Biochemist: One aspartate stands out in this site, on a strand between two other aspartates. The target is an archaeal polymerase nucleotidyl transferase domain-containing protein, and the binder is an 85-residue minibinder.

The target sequence: MDKTANKIDKKTYQLIKKHLKFLKKFKPQKIILFGSRARGEHLEGSDVDLIIISENFQGVEFRERISRAYGLWDKKQNLDIICYTPEEIKKRINQLGIVQQAVKEGIEIKY

The starting binder: DESEDEERERREDREIMLLFQFYRFKYRRLKKLLKRLERKGASEKEIKRAKRMLEDVIERFKELLKGMGFSPEEIEELMKLLRRV

The two are predicted to dock like this:
């Protein structure tokens, strides 16, 4: 009964699943797919765009979050990760930008 | 200790360079895709999708830069560099 698999093409889901062990290190409360693959508009070679929401980012500077996300991953990976706390999501949901769009069109990844 | 501040600054400079190179790689890949689609006469729908994916890359990079505390002027300069062929 995993509704996530029904909304997301198989290749996108497999790419996310391949990296779930790494993503779980952030202890996420939610993982949201957004961007072209969530919209069904992607072309071959597009990135998998993810928002990682975790309380564990509380008190962690945004620069450090980026370093952890990209310092562990190969330049050739098709993933693009942005990390927020739940509080930061609440603040940004009412602002034009990626978070507001991801909440409207994004697909929560169940794992 | 100023020695620790200098090391932090160098580390932060390396981190920005790596992030910039990462997004430039993404941008260039998509620009190559767009040029290929135009060359083969792909539909206007496919071309529009490729252009939107390029815009997505730029918006994602801007979001990260804002989170890192870059000013709007600094972000604009980085976007000019990103778009260079």

Structural biologist: That is the target's Asp49, grouped with Asp47 and Asp80, and the binder meets the site with two helices. Every structure and binding effect we discuss is computed, not measured.

Biochemist: The first trial is M53F, in the binder's second helix. What does Met53 touch?

Structural biologist: It rests on the target's His42, Leu43 and Ser46. The variant ranks lower than the start and has no reliable pose. A rigid ring may fit this loop poorly.

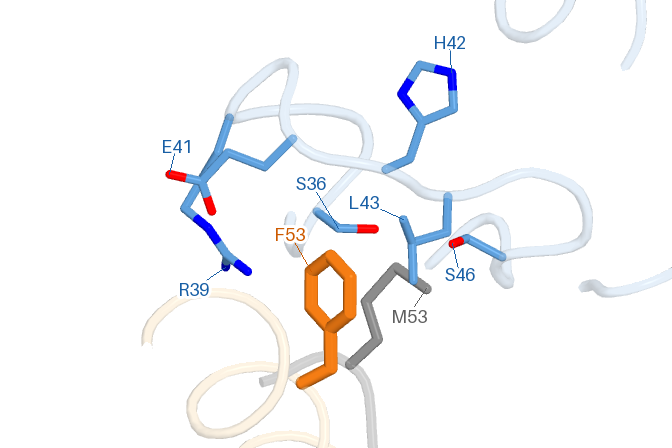
M53F near the target's His42, Leu43 and Ser46, with the old side chain gray, the new one orange and target residues blue. Only one of the repeated predictions is pictured each time, with dashes for its possible hydrogen bonds; the text goes by what most predictions agree on, which may be fewer bonds.

Biochemist: What about R52E with E59R, in the same helix?

Structural biologist: Arg52 forms a salt bridge with the target's Glu41 and lies against its Arg39, while Glu59 grazes its Ile98. The pair is predicted to be severely damaging, leaving placement uncertain. Glu52 might repel the target's Glu41, but neither change is isolated.

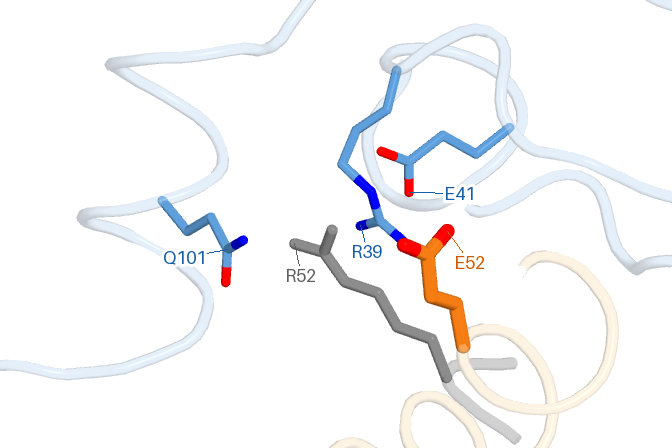
R52E, laid onto the earlier pose, beside the target's Arg39 and Glu41.

Biochemist: And E63M?

Structural biologist: The binder's Glu63 touches the target's Ile82 and Ile98, hydrogen-bonds to its Tyr84 and pairs with its Arg92. Methionine ranks far lower, without a dependable pose. The position probably needs a polar tip.

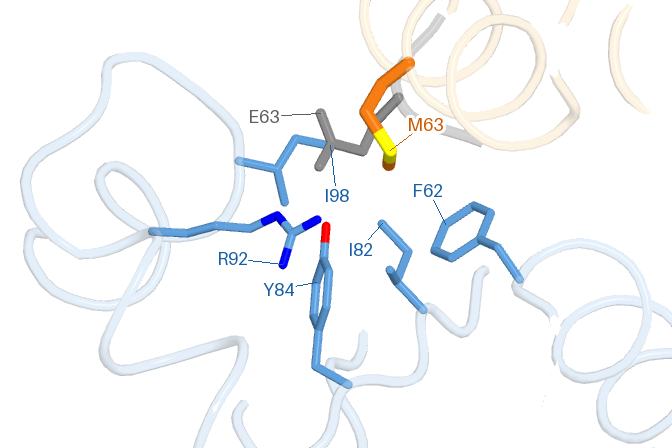
E63M among the target's Ile82, Tyr84, Arg92 and Ile98.

Biochemist: How do L33Y and L64M fare?

Structural biologist: Leu33, in the first helix, contacts the target's Leu43; Leu64, in the second, meets its Phe62, Ile66 and Ile82. Together the changes are predicted to be strongly deleterious. No convincing complex emerges to show which is responsible.

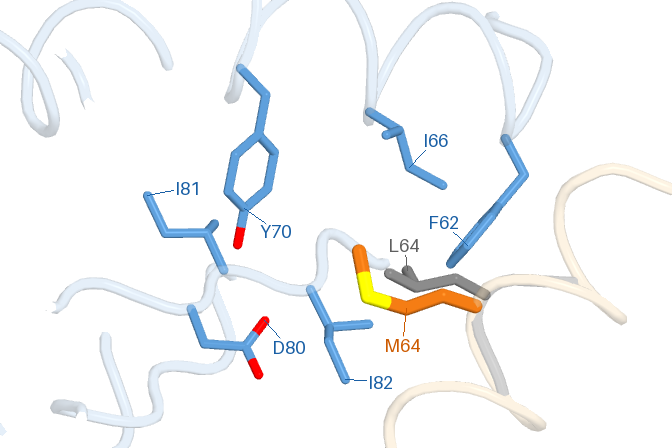
L64M with the target's Phe62, Ile66 and Ile82.

Biochemist: Suppose two aspartates go in, M53D and E63D?

Structural biologist: Met53 lies on the target's Leu43 loop, and Glu63 reaches its Tyr84 and Arg92. This design ranks much lower, with no settled pose. Aspartate may be too short at either position.

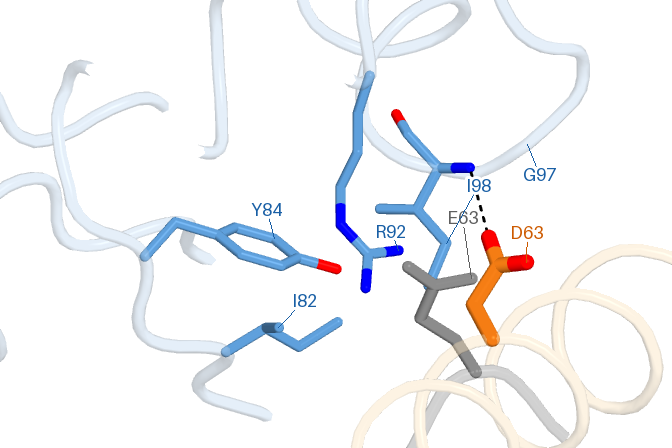
E63D near the target's Tyr84, Arg92 and Ile98.

Biochemist: What does E15V do in the first helix?

Structural biologist: Glu15 only brushes the target's Arg63 and Ser67. The change is predicted to be beneficial, making this the incumbent, our best design so far. Val15 sits against the target's Ile66 and Ser67, and the binder's Leu18 gains contact with the target's Tyr70. A small nonpolar group seems to suit this helix face.

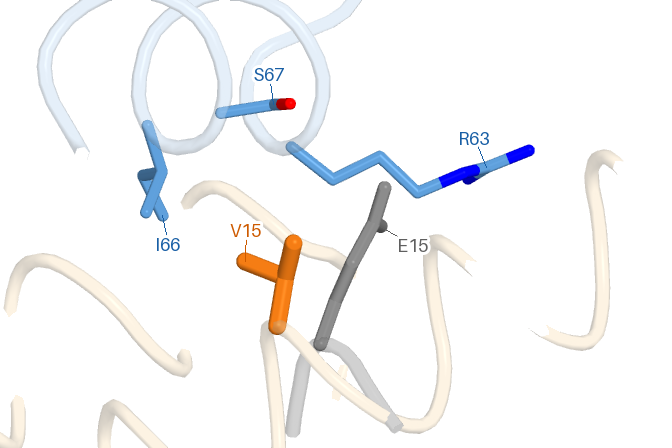
E15V facing the target's Arg63, Ile66 and Ser67.

Biochemist: On that background, M53E with G67N?

Structural biologist: Met53 still covers the target's loop, and Gly67, in the second helix, hardly reaches its Phe62. The pair ranks higher and both changes stay. Glu53 hydrogen-bonds to the target's Ser36, Ser46 and Leu43 backbone. Asn67 leans on the target's Phe62 and hydrogen-bonds to its Tyr84 and Arg92. Both plausibly satisfy polar groups, though the credit cannot be divided.

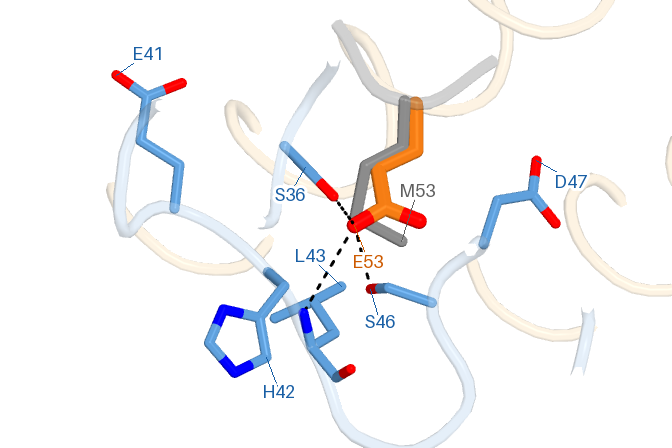
M53E beside the target's Ser36, Leu43 and Ser46.

Biochemist: Then N67K?

Structural biologist: It replaces the asparagine bonded to the target's Tyr84 and Arg92, and the predicted effect is heavily damaging. Lys67 touches the target's Phe62 and Tyr84, but loses those hydrogen bonds and brings positive charge near its Arg92, which likely explains the drop.

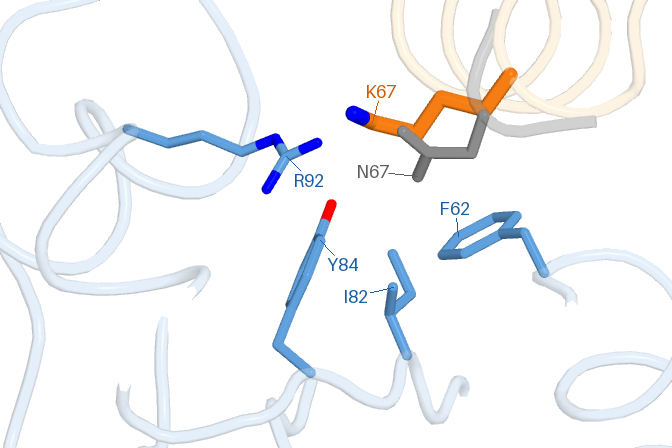
N67K with the target's Phe62, Tyr84 and Arg92.

Biochemist: What happens with L18R?

Structural biologist: Leu18, in the first helix, lies against the target's Tyr70. The change is predicted to be neutral, so the incumbent stands. Arginine keeps that contact, perhaps because its hydrocarbon stem can substitute for leucine.

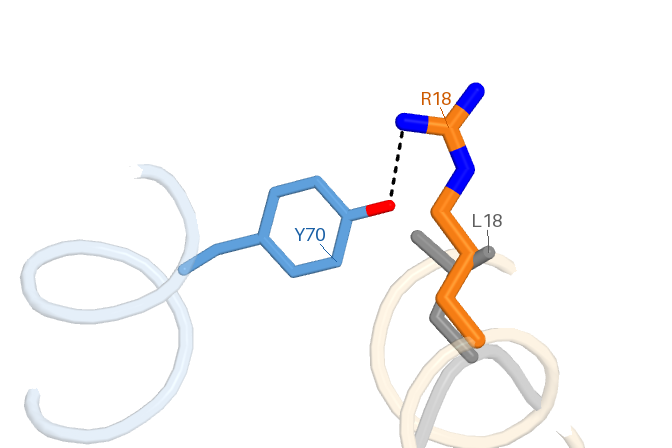
L18R next to the target's Tyr70.

Biochemist: And reversing a charge with R60D?

Structural biologist: Arg60, in the second helix, forms salt bridges with the target's Asp47, Asp49 and Asp80, and touches its Phe34 and Ile98. Aspartate ranks far lower and yields no trustworthy pose. An acid facing that cluster is presumably repelled.

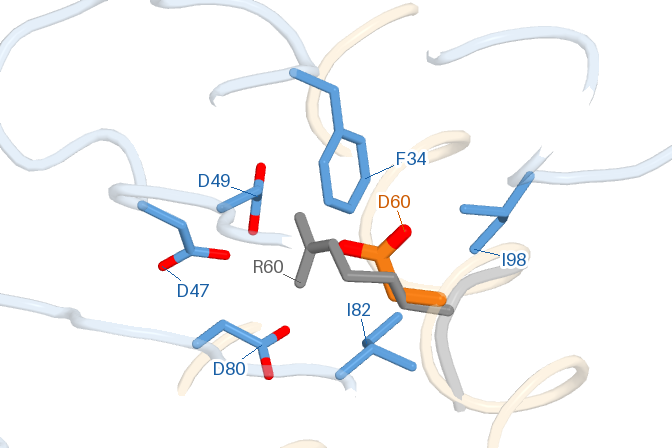
R60D facing the target's Asp47, Asp49 and Asp80.

Biochemist: What of L18R, R60I and M68L together?

Structural biologist: Leu18 touches the target's Tyr70, Arg60 its aspartates, and Met68 its Arg63 and Ile66. The combination is predicted to be advantageous, and all three enter the incumbent. Arg18 stays on the target's Tyr70, Ile60 fits against its Phe34, Asp49, Ile82 and Ile98, and Leu68 adds its Phe62. Nonpolar packing may make up for the lost salt bridges. Since L18R alone is neutral, the gain probably involves the other two, which remain unseparated.

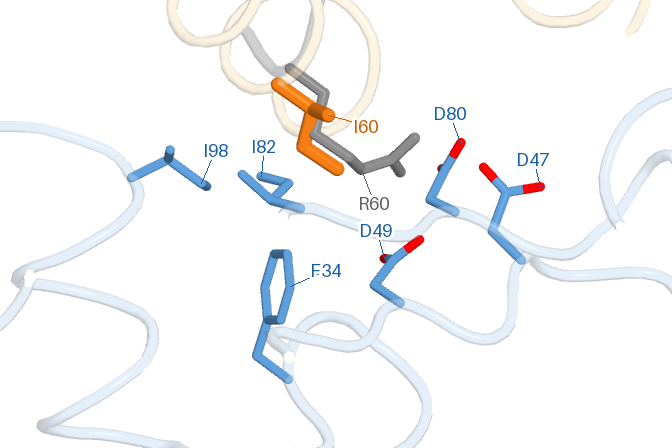
R60I among the target's Phe34, Asp49, Ile82 and Ile98.

Biochemist: How about two tyrosines, V15Y and R52Y?

Structural biologist: Val15 contacts the target's Ile66, and Arg52 pairs with its Glu41 and Glu105. The result ranks lower. Tyr15 keeps the contact, but Tyr52 scarcely reaches the target's Arg39 and Glu41. Losing the salt bridges may be the cost, though bulk at binder position 15 could contribute.

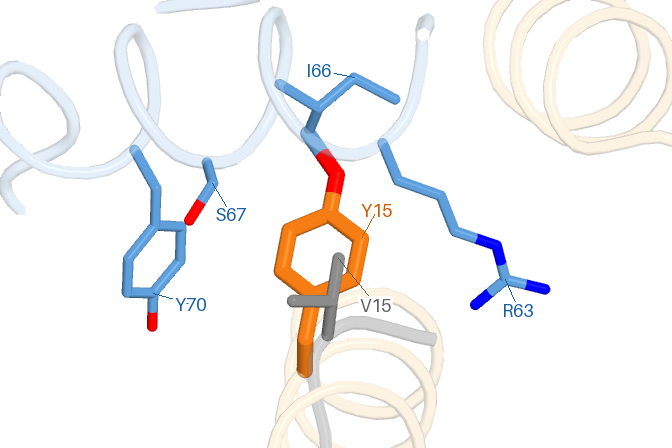
V15Y near the target's Ile66, Ser67 and Tyr70.

Biochemist: Next, E63D, L64V and L68R?

Structural biologist: Glu63 bonds to the target's Tyr84 and Arg92, Leu64 touches its Ile82, and Leu68 its Phe62, Arg63 and Ile66. The set is predicted to be highly deleterious, with no credible pose. Shortening two side chains could cost contacts, and Arg68 could repel the target's Arg63.

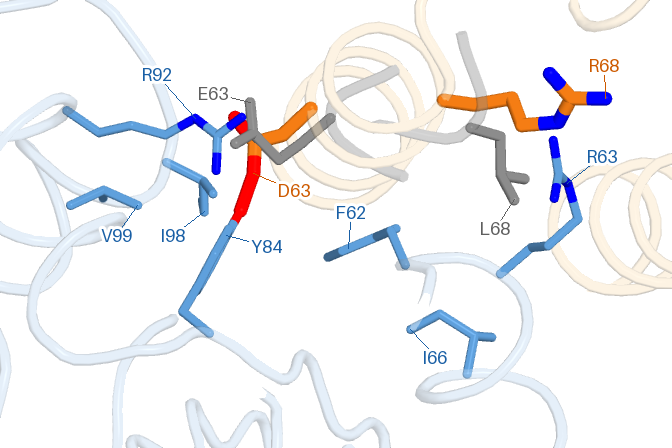
E63D and L68R with the target's Phe62, Arg63, Tyr84 and Arg92.

Biochemist: Back in the first helix, E12D with K26Y?

Structural biologist: Glu12 forms a salt bridge with the target's Arg63, and Lys26 does so with its Asp47 and Asp80. The ranking falls much lower, and the placement is unresolved. Tyrosine cannot offset those acids and Asp12 has less reach, so either could matter.

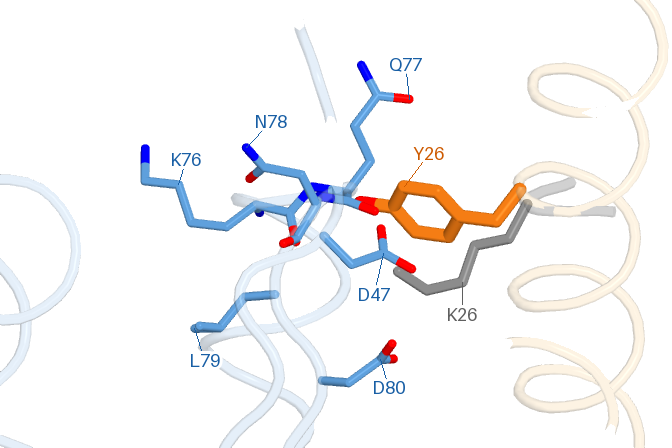
K26Y, laid onto the earlier pose, near the target's Asp47 and Asp80.

Biochemist: What does R49Y give?

Structural biologist: The binder's Arg49, in the second helix, rests on the target's Glu41 and Leu43. Tyrosine is predicted to be tolerated, without displacing the incumbent. It touches the same residues, suggesting that charge is dispensable here.

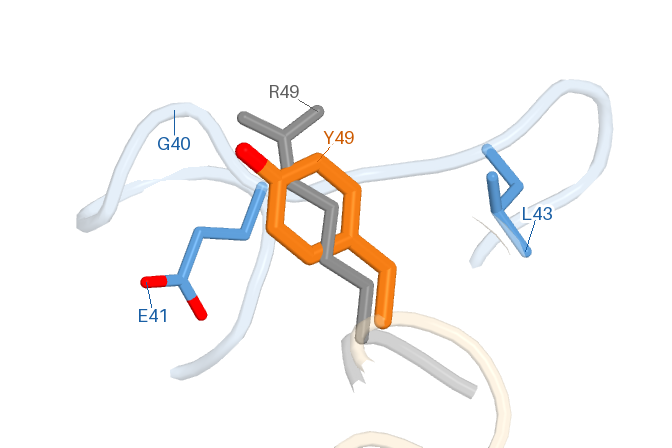
R49Y beside the target's Glu41 and Leu43.

Biochemist: And R49Y combined with E63Q?

Structural biologist: Arg49 has those loop contacts, while Glu63 engages the target's Tyr84, Arg92 and Ile98. This pair ranks higher and becomes the incumbent. Tyr49 packs as before. Gln63 gives up the salt bridge, keeps the hydrogen bond to the target's Tyr84 and lies against its Ile98 and Val99. With R49Y neutral alone, glutamine is the likely source, perhaps because an uncharged amide sits more comfortably beside nonpolar groups.

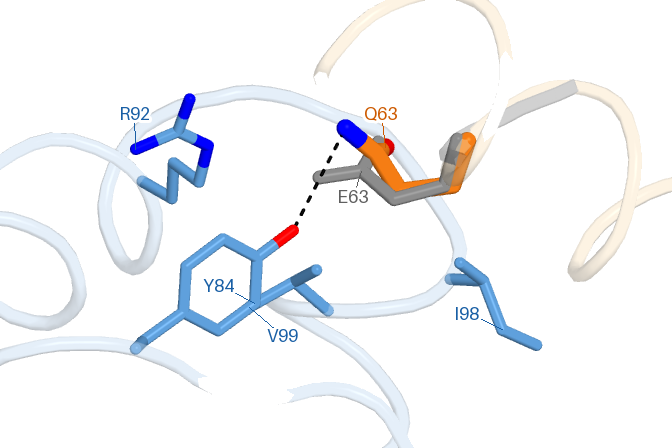
E63Q with the target's Tyr84, Arg92, Ile98 and Val99.

Biochemist: What about R8E and K26R?

Structural biologist: Arg8, in the first helix, has no lasting target contact; Lys26 bridges the target's Asp47 and Asp80. The prediction is that the pair is damaging. Glu8 finds no partner, and Arg26 adds a salt bridge to the target's Asp49, while the binder's Tyr23 loses its packing against the target's Asp80. The contacts do not clearly explain the decline.

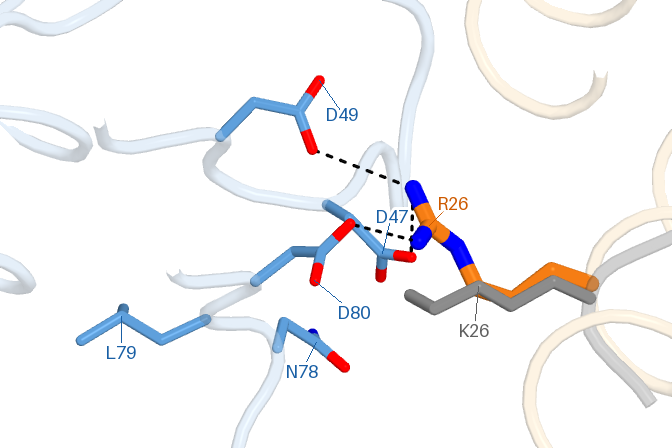
K26R facing the target's Asp47, Asp49 and Asp80.

Biochemist: And R8E by itself?

Structural biologist: Replacing the unengaged Arg8 is predicted to be neutral, and the incumbent remains, although Glu8 now pairs with the target's Arg63. That points to K26R in the previous trial, where the bulkier arginine may fit less well.

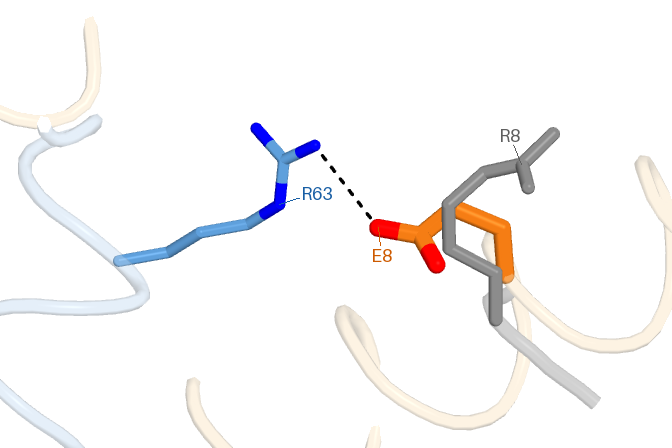
R8E near the target's Arg63.

Biochemist: How do Y49K and Q63F turn out?

Structural biologist: Tyr49 lies on the target's Glu41 and Leu43, and Gln63 hydrogen-bonds to its Tyr84. The variant ranks far lower. Lys49 keeps the loop contacts; Phe63 touches the target's Ile82, Tyr84, Ile98 and Val99 but cannot make the hydrogen bond. That loss would fit the methionine result, although the lysine is not tested separately.

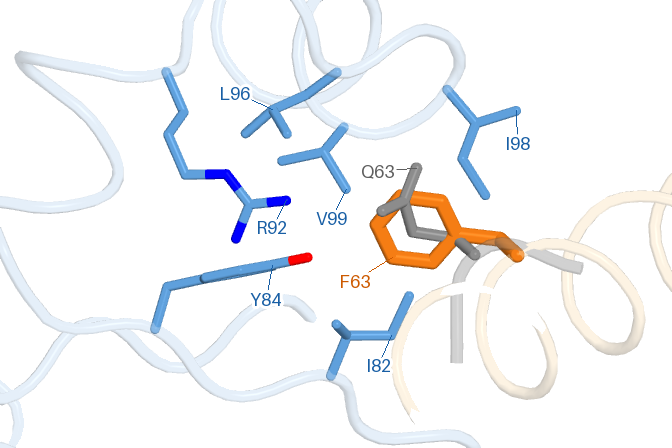
Q63F among the target's Ile82, Tyr84, Ile98 and Val99.

Biochemist: Which design comes out best overall?

Structural biologist: The one carrying E15V, L18R, R49Y, M53E, R60I, E63Q, G67N and M68L. It ranks far higher than the start, and its interface is predicted with confidence.

Its sequence: DESEDEERERREDRVIMRLFQFYRFKYRRLKKLLKRLERKGASEKEIKYAKRELEDVIEIFKQLLKNLGFSPEEIEELMKLLRRV

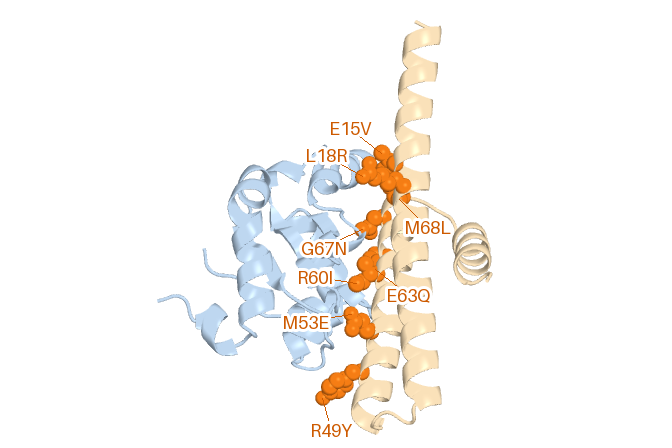
The final complex, with the target pale blue, the binder pale orange and side chains that differ from the start as orange spheres.

Biochemist: So what does this target want from a binder?

Structural biologist: The predictions favor nonpolar packing edged with well-placed polar groups. On the binder, they favor Ile60, Leu64 and Leu68 over the target's Phe34, Ile82, Phe62 and Ile66, with a small nonpolar Val15 also on its Ile66. They favor the amides Gln63 and Asn67 for hydrogen bonds to the target's Tyr84, and Glu53 for its Ser46 loop. The binder's Lys26 pairs with the target's Asp47 and Asp80, and its Arg52 with the target's Glu41. Several of these preferences rest on combined changes, while binder positions 8, 18 and 49 appear more permissive.

The predictions argue against aspartate at binder position 60, lysine at 67, phenylalanine at 53, nonpolar residues at 63 and probably arginine at 26. An extra salt bridge alone does not ensure better predicted binding.